# Point Substitutions in a Minibinder Against a Burkholderiales Aspartate/Glutamate Racemase Family Protein

The target is an aspartate/glutamate racemase family protein from Burkholderiales, and the sequence given here may be one domain of it.

Target sequence: MGLLALDTRFPRPPGDLGRGDAWGVPVLRRVVARAAPSAIVRPAAGADLDTVLPPFVQAARELAQAGVQAITTSCGFLVLAQQRLQEALPVPVVTSSLLLLPQCLQHERRVGVLTIDDRSLGEAHLLAAGVPRDRLADVVVQGVAPAGHFASSILGDRATLDLARAAGDVVAAALALRQRDAGLRTVVLECTNMPPYRQAVEAATGLRTLCLLDHPVLRALAGAAGRQ

Starting minibinder, the first reference: SNNHTPEEIEIFMEQLVKTLKAMLVVGKGKYSFDENVEDLKFLAEAYGYDLTDENWKELRKKLKKVYDEFMEELRKQQ

In silico complex, binder last:
């Protein structure tokens, strides 16, 4: 399995999906030089996908040439690149946990999304994930506090991360999401940095959490490796 | 603005109690009670909730109970 990683220095606790050891299978990790989290999540005005995509396509082709059976990413906002990355590559590409949304919507009237930045996560991301246009209103998007420890540490690419404060930020956002819709049963964790806190989210909210590890293509690779 | 109903304030205060539980579990009791309360005050501001001094006084009693119970359980594991 190949992992396209953003160029970051913030610490990744156990279970962070930007870690090669978070997947339960051998992972070939490729850092895309100068691809900072803020550049992908909050691109400069006038920037578009064509500006940021070429280094990701090149890194992904190198992973495919190295023989990986599938490619994933360390940033759920790369769902905007899903179709173009897949078209450029001979192996399955799974850019984001947001790709789980269409299947969830087939069985549930509303589905939650917890994101690092709900002002930047828009209809374009949901459409790129395959959410039907007439179901966009059925996706309830909640971001963490923008000035909170989780968002500022990751989007600001700090050299330190405090796990207790990050947990507080993620859980507070999940509780706010839960309050917005009492009928929610499932929340998709958009940010690959959120899985370390998924048990705390489930305990606080009673919601089922899904993350990138739960994507059928990636889960099948983990199951095959476990059989050895 | 700061136009939350009394009912909304009560719900948010309950959410802060749950948030403290998560911070304690993940942080393994790293921070003191007062340090945890300062972090919760920051979250209240970030979500635009303007809790009165009376709200905080009442909330601190609930938070202290949760904190003390967690720290007692942590000591038992030693």
């Amino acid at each position: 399995m190949g992992l396209l990683a953003l160029d970051t220095r913030f610490p990744r606790p156990p279970g962070d999906l930007g870690r090669g050891d978070a997947w339960g299978v051998p992972v070939l990790r490729r850092v895309v030089a100068r691809a900072a989290p803020s550049a992908i999540v909050r691109p400069a005005a006038g920037a578009d996908l064509d500006t940021v995509l070429p280094p990701f396509v090149q890194a992904a082709r190198e992973l495919a040439q190295a023989g990986v059976q599938a490619i994933t990413t360390s940033c759920g906002f790369l769902v905007l690149a899903q179709q173009r990355l897949q078209e450029a590559l001979p192996v399955p590409v799974v850019t984001s946990s947001l790709l789980l949304l269409p299947q969830c919507l087939q069985h549930e009237r509303r589905v939650g999304v917890l994101t690092i930045d709900d002002r930047s996560l828009g209809e374009a991301h949901l459409l790129a994930a395959g959410v039907p246009r007439d179901r966009l209103a059925d996706v309830v998007v909640q971001g963490v506090a923008p000035a909170g420890h989780f968002a500022s540490s990751i989007l600001g690419d700090r050299a330190t991360l405090d796990l207790a404060r990050a947990a507080g930020d993620v859980v507070a956002a999940a509780l706010a999401l839960r309050q917005r819709d009492a009928g929610l049963r499932t929340v998709v964790l958009e940010c690959t940095n959120m899985p370390p806190y998924r048990q705390a989210v489930e305990a606080a909210t009673g919601l089922r959490t899904l993350c990138l590890l739960d994507h059928p293509v990636l889960r099948a690779l983990a199951g095959a490796a476990g059989r050895q | 603005s700061n136009n939350h109903t009394p009912e909304e304030i009560e719900i948010f205060m309950e959410q802060l109690v749950k948030t403290l539980k998560a911070m304690l579990v993940v942080g393994k009791g790293k921070y003191s009670f007062d340090e945890n309360v300062e972090d919760l005050k920051f979250l209240a501001e970030a979500y635009g909730y303007d809790l009165t001094d009376e709200n905080w006084k009442e909330l601190r009693k609930k938070l202290k109970k949760v904190y003390d119970e967690f720290m007692e359980e942590l000591r038992k594991q030693q």

All structures and binding effects in this document are computed inferences, not experimental observations.

## 1. Trial 1: Y47F

The first substitution, Y47F, removes the hydroxyl group from Tyr47 in the binder's second helix and keeps the aromatic ring. It is predicted to weaken binding severely, and the starting design remains the reference. In that design, Tyr47 packs against the target's Ala172 and its side chain hydrogen-bonds to the backbone of Ala173. For the variant, the prediction settles on no reliable placement of the binder, so no new contacts can be read. Phenylalanine cannot form the hydrogen bond, and its loss probably contributes to the result.

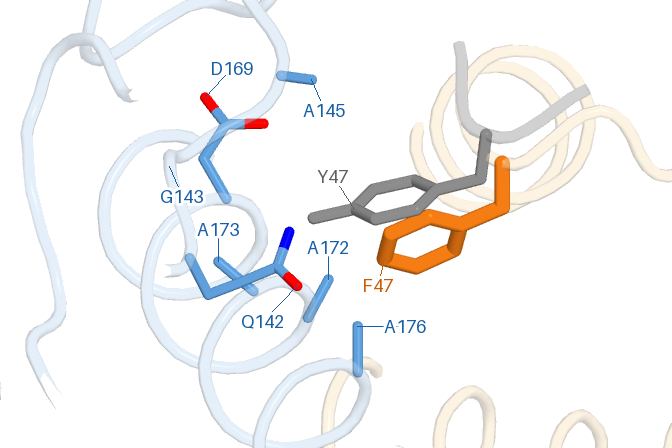
Close-up of Y47F laid onto the reference pose, with the old side chain in gray, the new one in orange and target residues, including Ala172, Ala173 and Ala176, in blue. Each close-up shows one of several predicted models, with close polar atoms joined by dashes; some don't hold up in repeat predictions, and the text doesn't count them.

## 2. Trial 2: A22E

A22E places a long, negatively charged side chain in the middle of the binder's first helix, where the reference has a small methyl group. The variant ranks far lower, and Ala22 is kept. In the reference, Ala22 packs against the target's Val171. In the variant, the binder adopts a different pose, and Glu22 has no lasting contact with the target. A plausible reading is that a charged group is poorly suited to a place beside a hydrophobic valine.

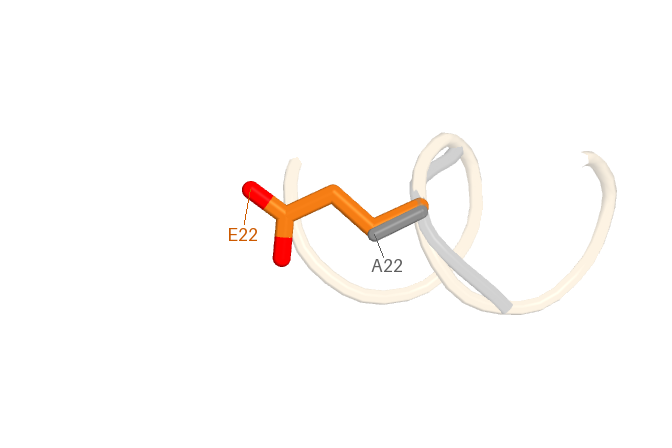
Close-up of A22E, with the old binder laid onto the new pose; no target residue lies close enough to be drawn.

## 3. Trial 3: Q15Y

The third trial exchanges Gln15, also in the first helix, for a bulkier aromatic residue: Q15Y. The substitution is predicted to destabilize the complex by a large margin, so the reference does not change. Gln15 packs against the target's Leu175. Tyr15 keeps that contact, and adds both packing against Gln179 and a hydrogen bond to it, yet the binder shifts in its pose. Counted locally, the contacts improve, so they do not account for the poor ranking. The larger side chain may be accommodated only by moving the binder.

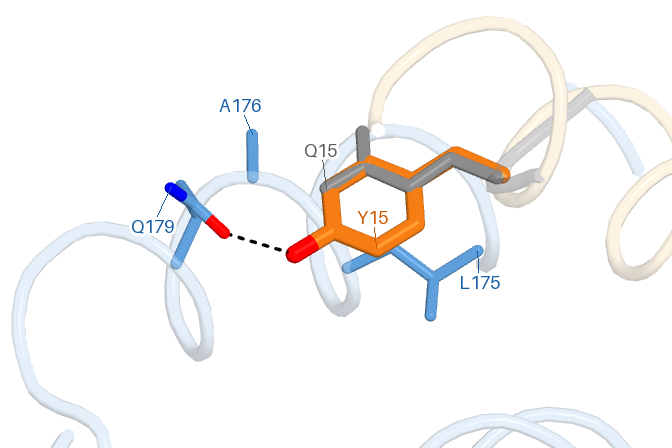
Close-up of Q15Y beside the target's Leu175, Ala176 and Gln179.

## 4. Trial 4: Y47T

Y47T returns to position 47 in the second helix, this time keeping a hydroxyl group but giving up the aromatic ring. It ranks far lower than the reference, which still carries Tyr47. The original side chain packs on the target's Ala172 and hydrogen-bonds to the backbone of Ala173; with threonine, the prediction again yields no trustworthy pose. Threonine is much smaller than tyrosine, and it probably cannot replace the ring's packing even though it retains a polar group.

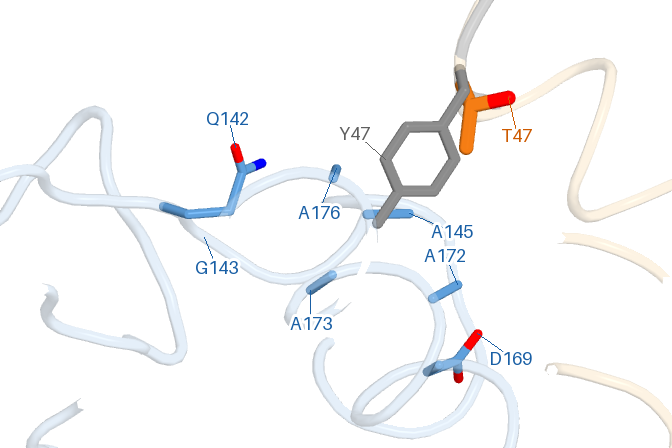
Close-up of Y47T laid onto the reference pose, with target residues including Asp169, Ala172, Ala173 and Ala176.

## 5. Trial 5: Y31V

In the loop after the first helix, Y31V substitutes a small aliphatic side chain for a large aromatic one. Predicted binding is essentially unchanged, and the reference keeps Tyr31. That residue hydrogen-bonds to the target's Asp162 and packs on both Asp162 and Ala164, whereas Val31 has only a slight contact with Ala164. Elsewhere, Gln15 gains a hydrogen bond to Gln179, Lys18 packs on Ala204 and Phe42 packs on Ala145. These gains may offset what is lost at the loop.

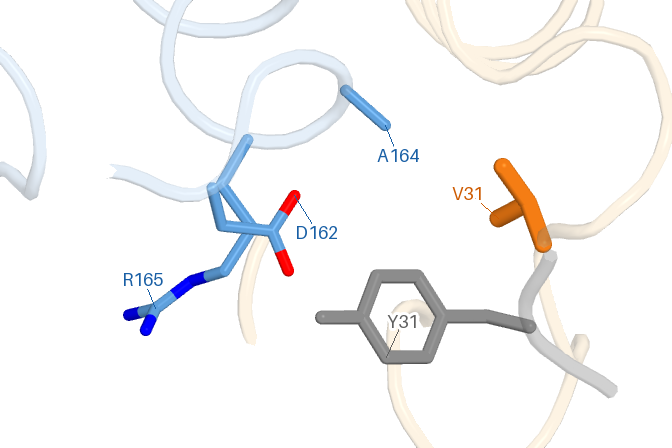
Close-up of Y31V near the target's Asp162, Ala164 and Arg165.

## 6. Trial 6: Y31F

Y31F is the more conservative change at the same loop position, since it removes only the hydroxyl group. Nevertheless, it is predicted to weaken binding greatly, and Tyr31 stays in the reference. The hydrogen bond from Tyr31 to the target's Asp162 is no longer possible, and no dependable pose emerges in which to look for replacements. Loss of that bond cannot be the whole explanation, because valine lacks it too and ranks level with the reference. The available contacts leave the difference between the two variants unexplained.

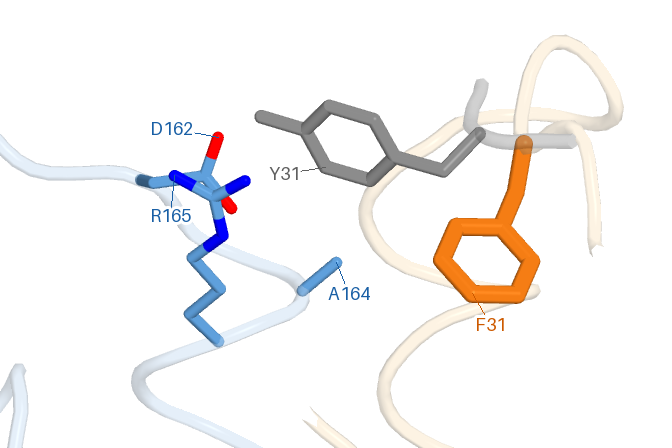
Close-up of Y31F laid onto the reference pose, with the target's Asp162, Ala164 and Arg165.

## 7. Trial 7: L43V

L43V shortens a hydrophobic side chain in the binder's second helix. The variant ranks about level with the reference, which retains Leu43. The leucine packs against the target's Ala172, while the valine makes only light contact with Asp169 and Ala172. At the same time, the binder's Tyr47 gains packing on Ala176. Both residues at position 43 are hydrophobic, which may be why the site tolerates the loss of some bulk.

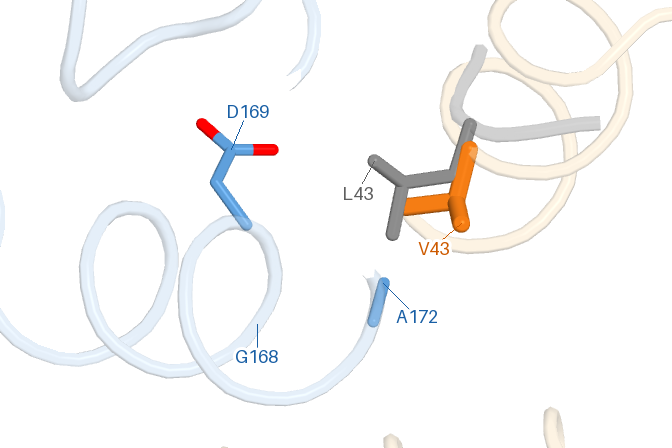
Close-up of L43V near the target's Gly168, Asp169 and Ala172.

## 8. Trial 8: G27S

Near the end of the first helix, G27S adds a small polar side chain where glycine has none. The substitution is predicted to destabilize the complex strongly, and Gly27 is retained. Both residues touch the target's Ala164 only lightly, so the direct contact hardly changes. Around them, Phe42 gains packing on Arg165 while Tyr31 loses its packing on Asp162. This exchange is too modest to explain so large a drop, and the cause remains open.

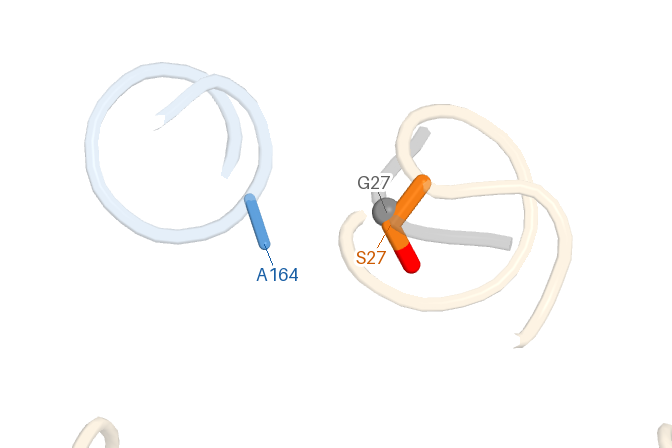
Close-up of G27S beside the target's Ala164.

## 9. Trial 9: Q15M

Q15M brings a flexible, mostly hydrophobic side chain to position 15 in the first helix. Its predicted binding is on a par with the reference, and Gln15 stays. Where glutamine packs on the target's Leu175, methionine packs on Leu175 and also on Ala176. The added hydrophobic contact brings no visible advantage. Methionine is closer in size to glutamine than tyrosine is, which may help explain why it is tolerated here when tyrosine is not.

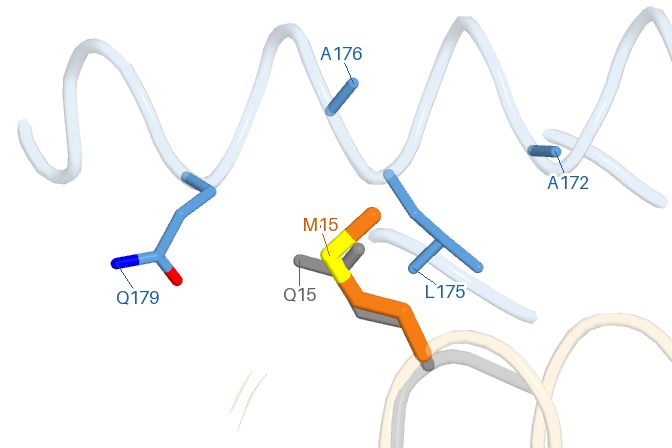
Close-up of Q15M with the target's Ala172, Leu175, Ala176 and Gln179.

## 10. Trial 10: G27Q

G27Q puts a much longer polar side chain at the glycine position near the end of the first helix. It ranks far below the reference, so Gly27 is again kept. The glycine has only a marginal contact with the target's Ala164, and with glutamine the binder's placement can no longer be predicted with confidence. Together with the serine variant, this suggests that position 27 has little tolerance for a side chain, although no contact shows why.

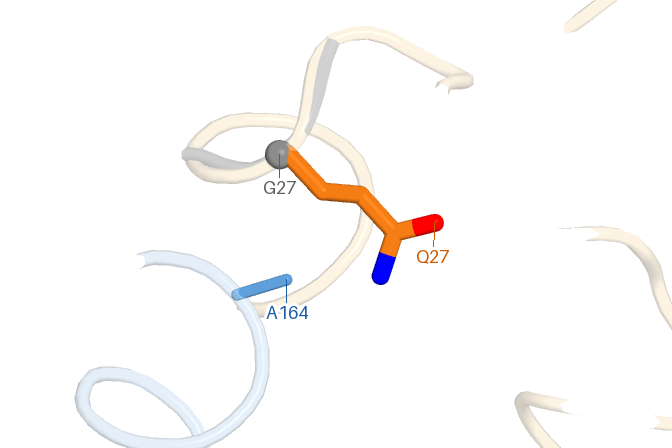
Close-up of G27Q laid onto the reference pose, with the target's Ala164.

## 11. Trial 11: A22V

A22V tests a modest hydrophobic enlargement at position 22 in the first helix. It is predicted to weaken binding, though less drastically than glutamate at this site, and Ala22 remains. Alanine packs on the target's Val171, and valine packs on Val171, Ala167 and Ala200. Nearby, the binder's Val26 gains packing on Ala164 but loses it on Tyr197, and Tyr31 no longer packs on Ala164. The extra bulk may improve contact at position 22 at the expense of its neighbors.

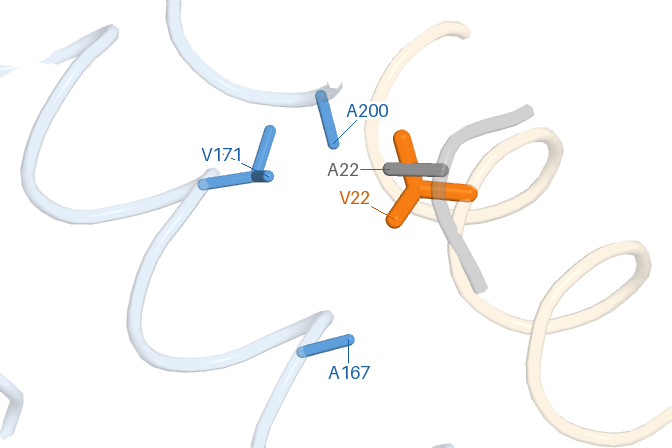
Close-up of A22V among the target's Ala167, Val171 and Ala200.

## 12. Trial 12: K65P

K65P replaces a positively charged lysine in the binder's third helix with proline. The variant ranks higher than the reference and becomes the new one, so Pro65 is carried forward. Neither Lys65 nor Pro65 has a steady contact with the target. The only recorded gain is at a distance, where the binder's Tyr47 now packs on Ala173. Proline is usually unfavorable within a helix, which makes the improvement unexpected, and the contacts do not explain it.

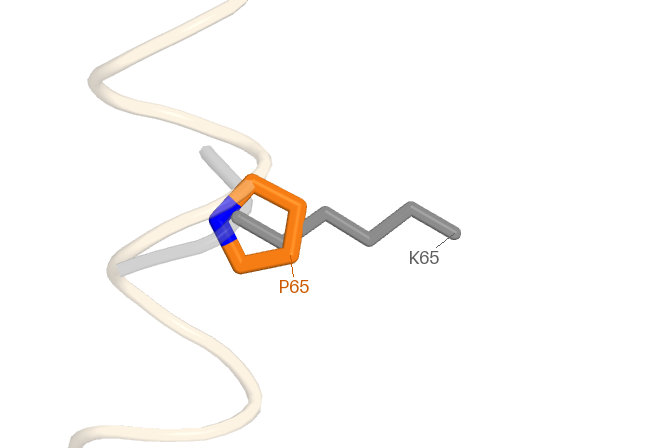
Close-up of K65P in the binder's third helix; no target residue lies close enough to be drawn.

## 13. Trial 13: K30I

K30I, made in the background containing Pro65, exchanges a charged loop residue for a hydrophobic one. It is predicted to weaken binding, and the reference keeps Lys30. There, the lysine has a slight contact with the target's Asp162, and isoleucine has no lasting contact with the target at all. Lysine is positively charged and aspartate negatively charged, so losing this attraction may account for part of the decline.

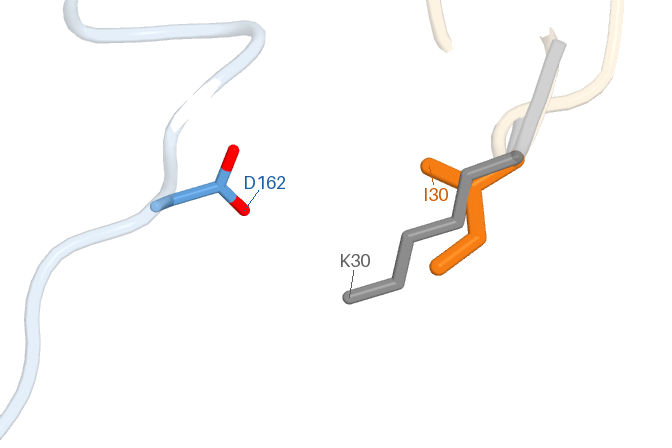
Close-up of K30I near the target's Asp162.

## 14. Trial 14: A46S

A46S adds a hydroxyl group to a small side chain in the second helix. No meaningful change in binding is predicted, and the reference continues with Ala46. Both alanine and serine lie at the margin of the interface, lightly touching the target's Ala145, Ala147 and Gly148. Since the two side chains are similar in size and make the same contacts, the neutral result is unsurprising.

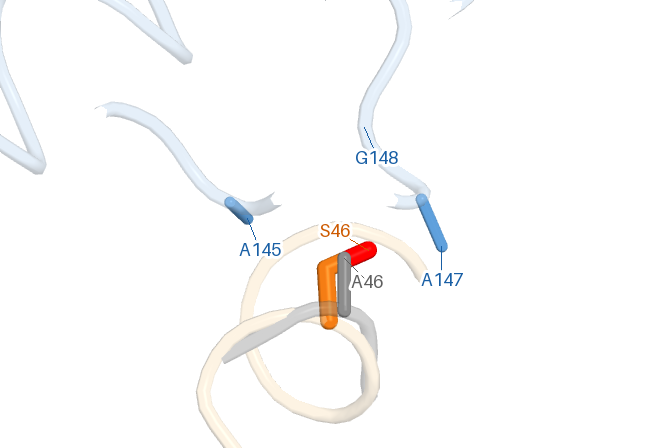
Close-up of A46S near the target's Ala145, Ala147 and Gly148.

## 15. Trial 15: F42Y

F42Y keeps the aromatic ring at position 42 in the second helix and adds a hydroxyl group. The variant ranks alongside the reference, where Phe42 stays in place. The phenylalanine packs on the target's Gly148; the tyrosine side chain instead hydrogen-bonds to the backbone of Ala147. One interaction appears to be traded for another, which would be consistent with the lack of any net effect.

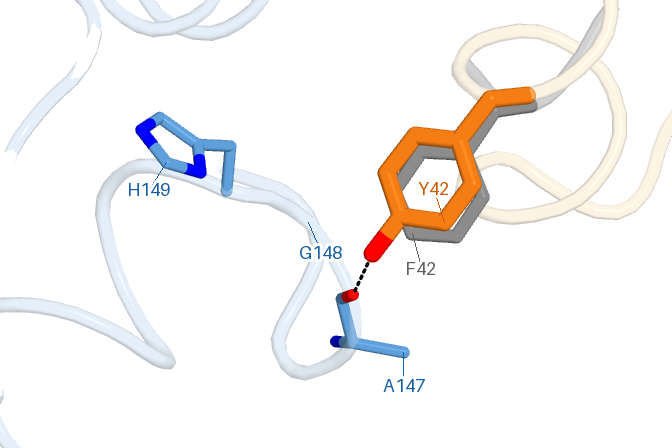
Close-up of F42Y with the target's Ala147, Gly148 and His149.

## 16. Trial 16: D39Y

D39Y replaces a short, negatively charged side chain in the second helix with a large aromatic one. It is predicted to strengthen binding and becomes the reference, joining Pro65. Asp39 packs on the target's Arg165 and forms a salt bridge with it. Tyr39 gives up the salt bridge but still packs on Arg165, also packs on Asp169, and hydrogen-bonds to Asp169 and to the backbone of His149.

Other contacts move in both directions. Lys18 gains packing on Ala204, Met23 on Ala164 and Tyr31 on Arg165, while Ile11 loses packing on Gln179, Leu43 loses it on Gly168, and Gln15 loses a hydrogen bond to the backbone of Leu175. The larger side chain's wider set of contacts probably outweighs the lost charge pairing.

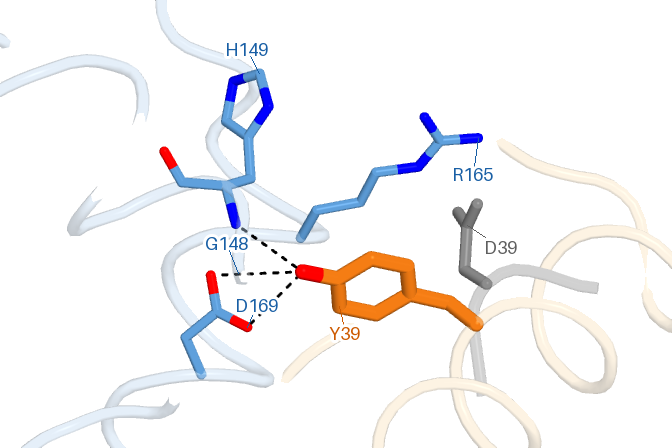
Close-up of D39Y with the target's Gly148, His149, Arg165 and Asp169.

## The final design

The best design overall carries two substitutions, K65P and D39Y. It ranks far above the starting design, and its interface is predicted with confidence.

Final minibinder: SNNHTPEEIEIFMEQLVKTLKAMLVVGKGKYSFDENVEYLKFLAEAYGYDLTDENWKELRKKLKPVYDEFMEELRKQQ

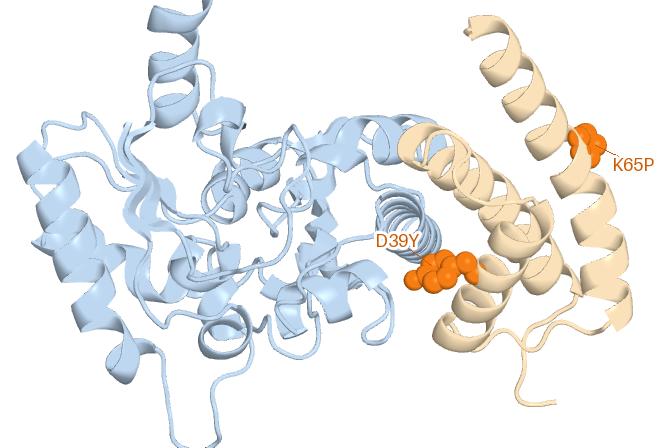
The whole final complex, with the target in pale blue, the binder in pale orange and the side chains that differ from the starting design as orange spheres.

## What this target wants from a binder

The predictions favor a largely hydrophobic face on the binder's first two helices, with polar groups at selected points. In the second helix, position 47 favors tyrosine: phenylalanine keeps the ring and threonine keeps a hydroxyl, but both rank far lower, which suggests that the two features are needed together beside Ala172 and Ala173. Position 39 favors a tyrosine that reaches Arg165, Asp169 and His149 over a shorter acidic residue. Positions 42, 43 and 46 are more permissive, accepting Tyr for Phe, Val for Leu and Ser for Ala with little predicted effect.

In the first helix, position 22 favors alanine against Val171; both added bulk and added charge are best avoided. Position 15 accepts glutamine or methionine against Leu175, but not tyrosine. Position 27 favors glycine, for reasons the contacts do not reveal. Lys18, Thr19, Met23 and Val26 also line the final interface, but no substitution tests them.

In the loop, Lys30 is favored over isoleucine near the acidic Asp162. Position 31 yields no simple rule, since valine matches tyrosine while phenylalanine ranks far lower. Finally, the benefit of proline at position 65 shows that a residue without steady target contact can still matter to the prediction, though its mechanism remains unclear.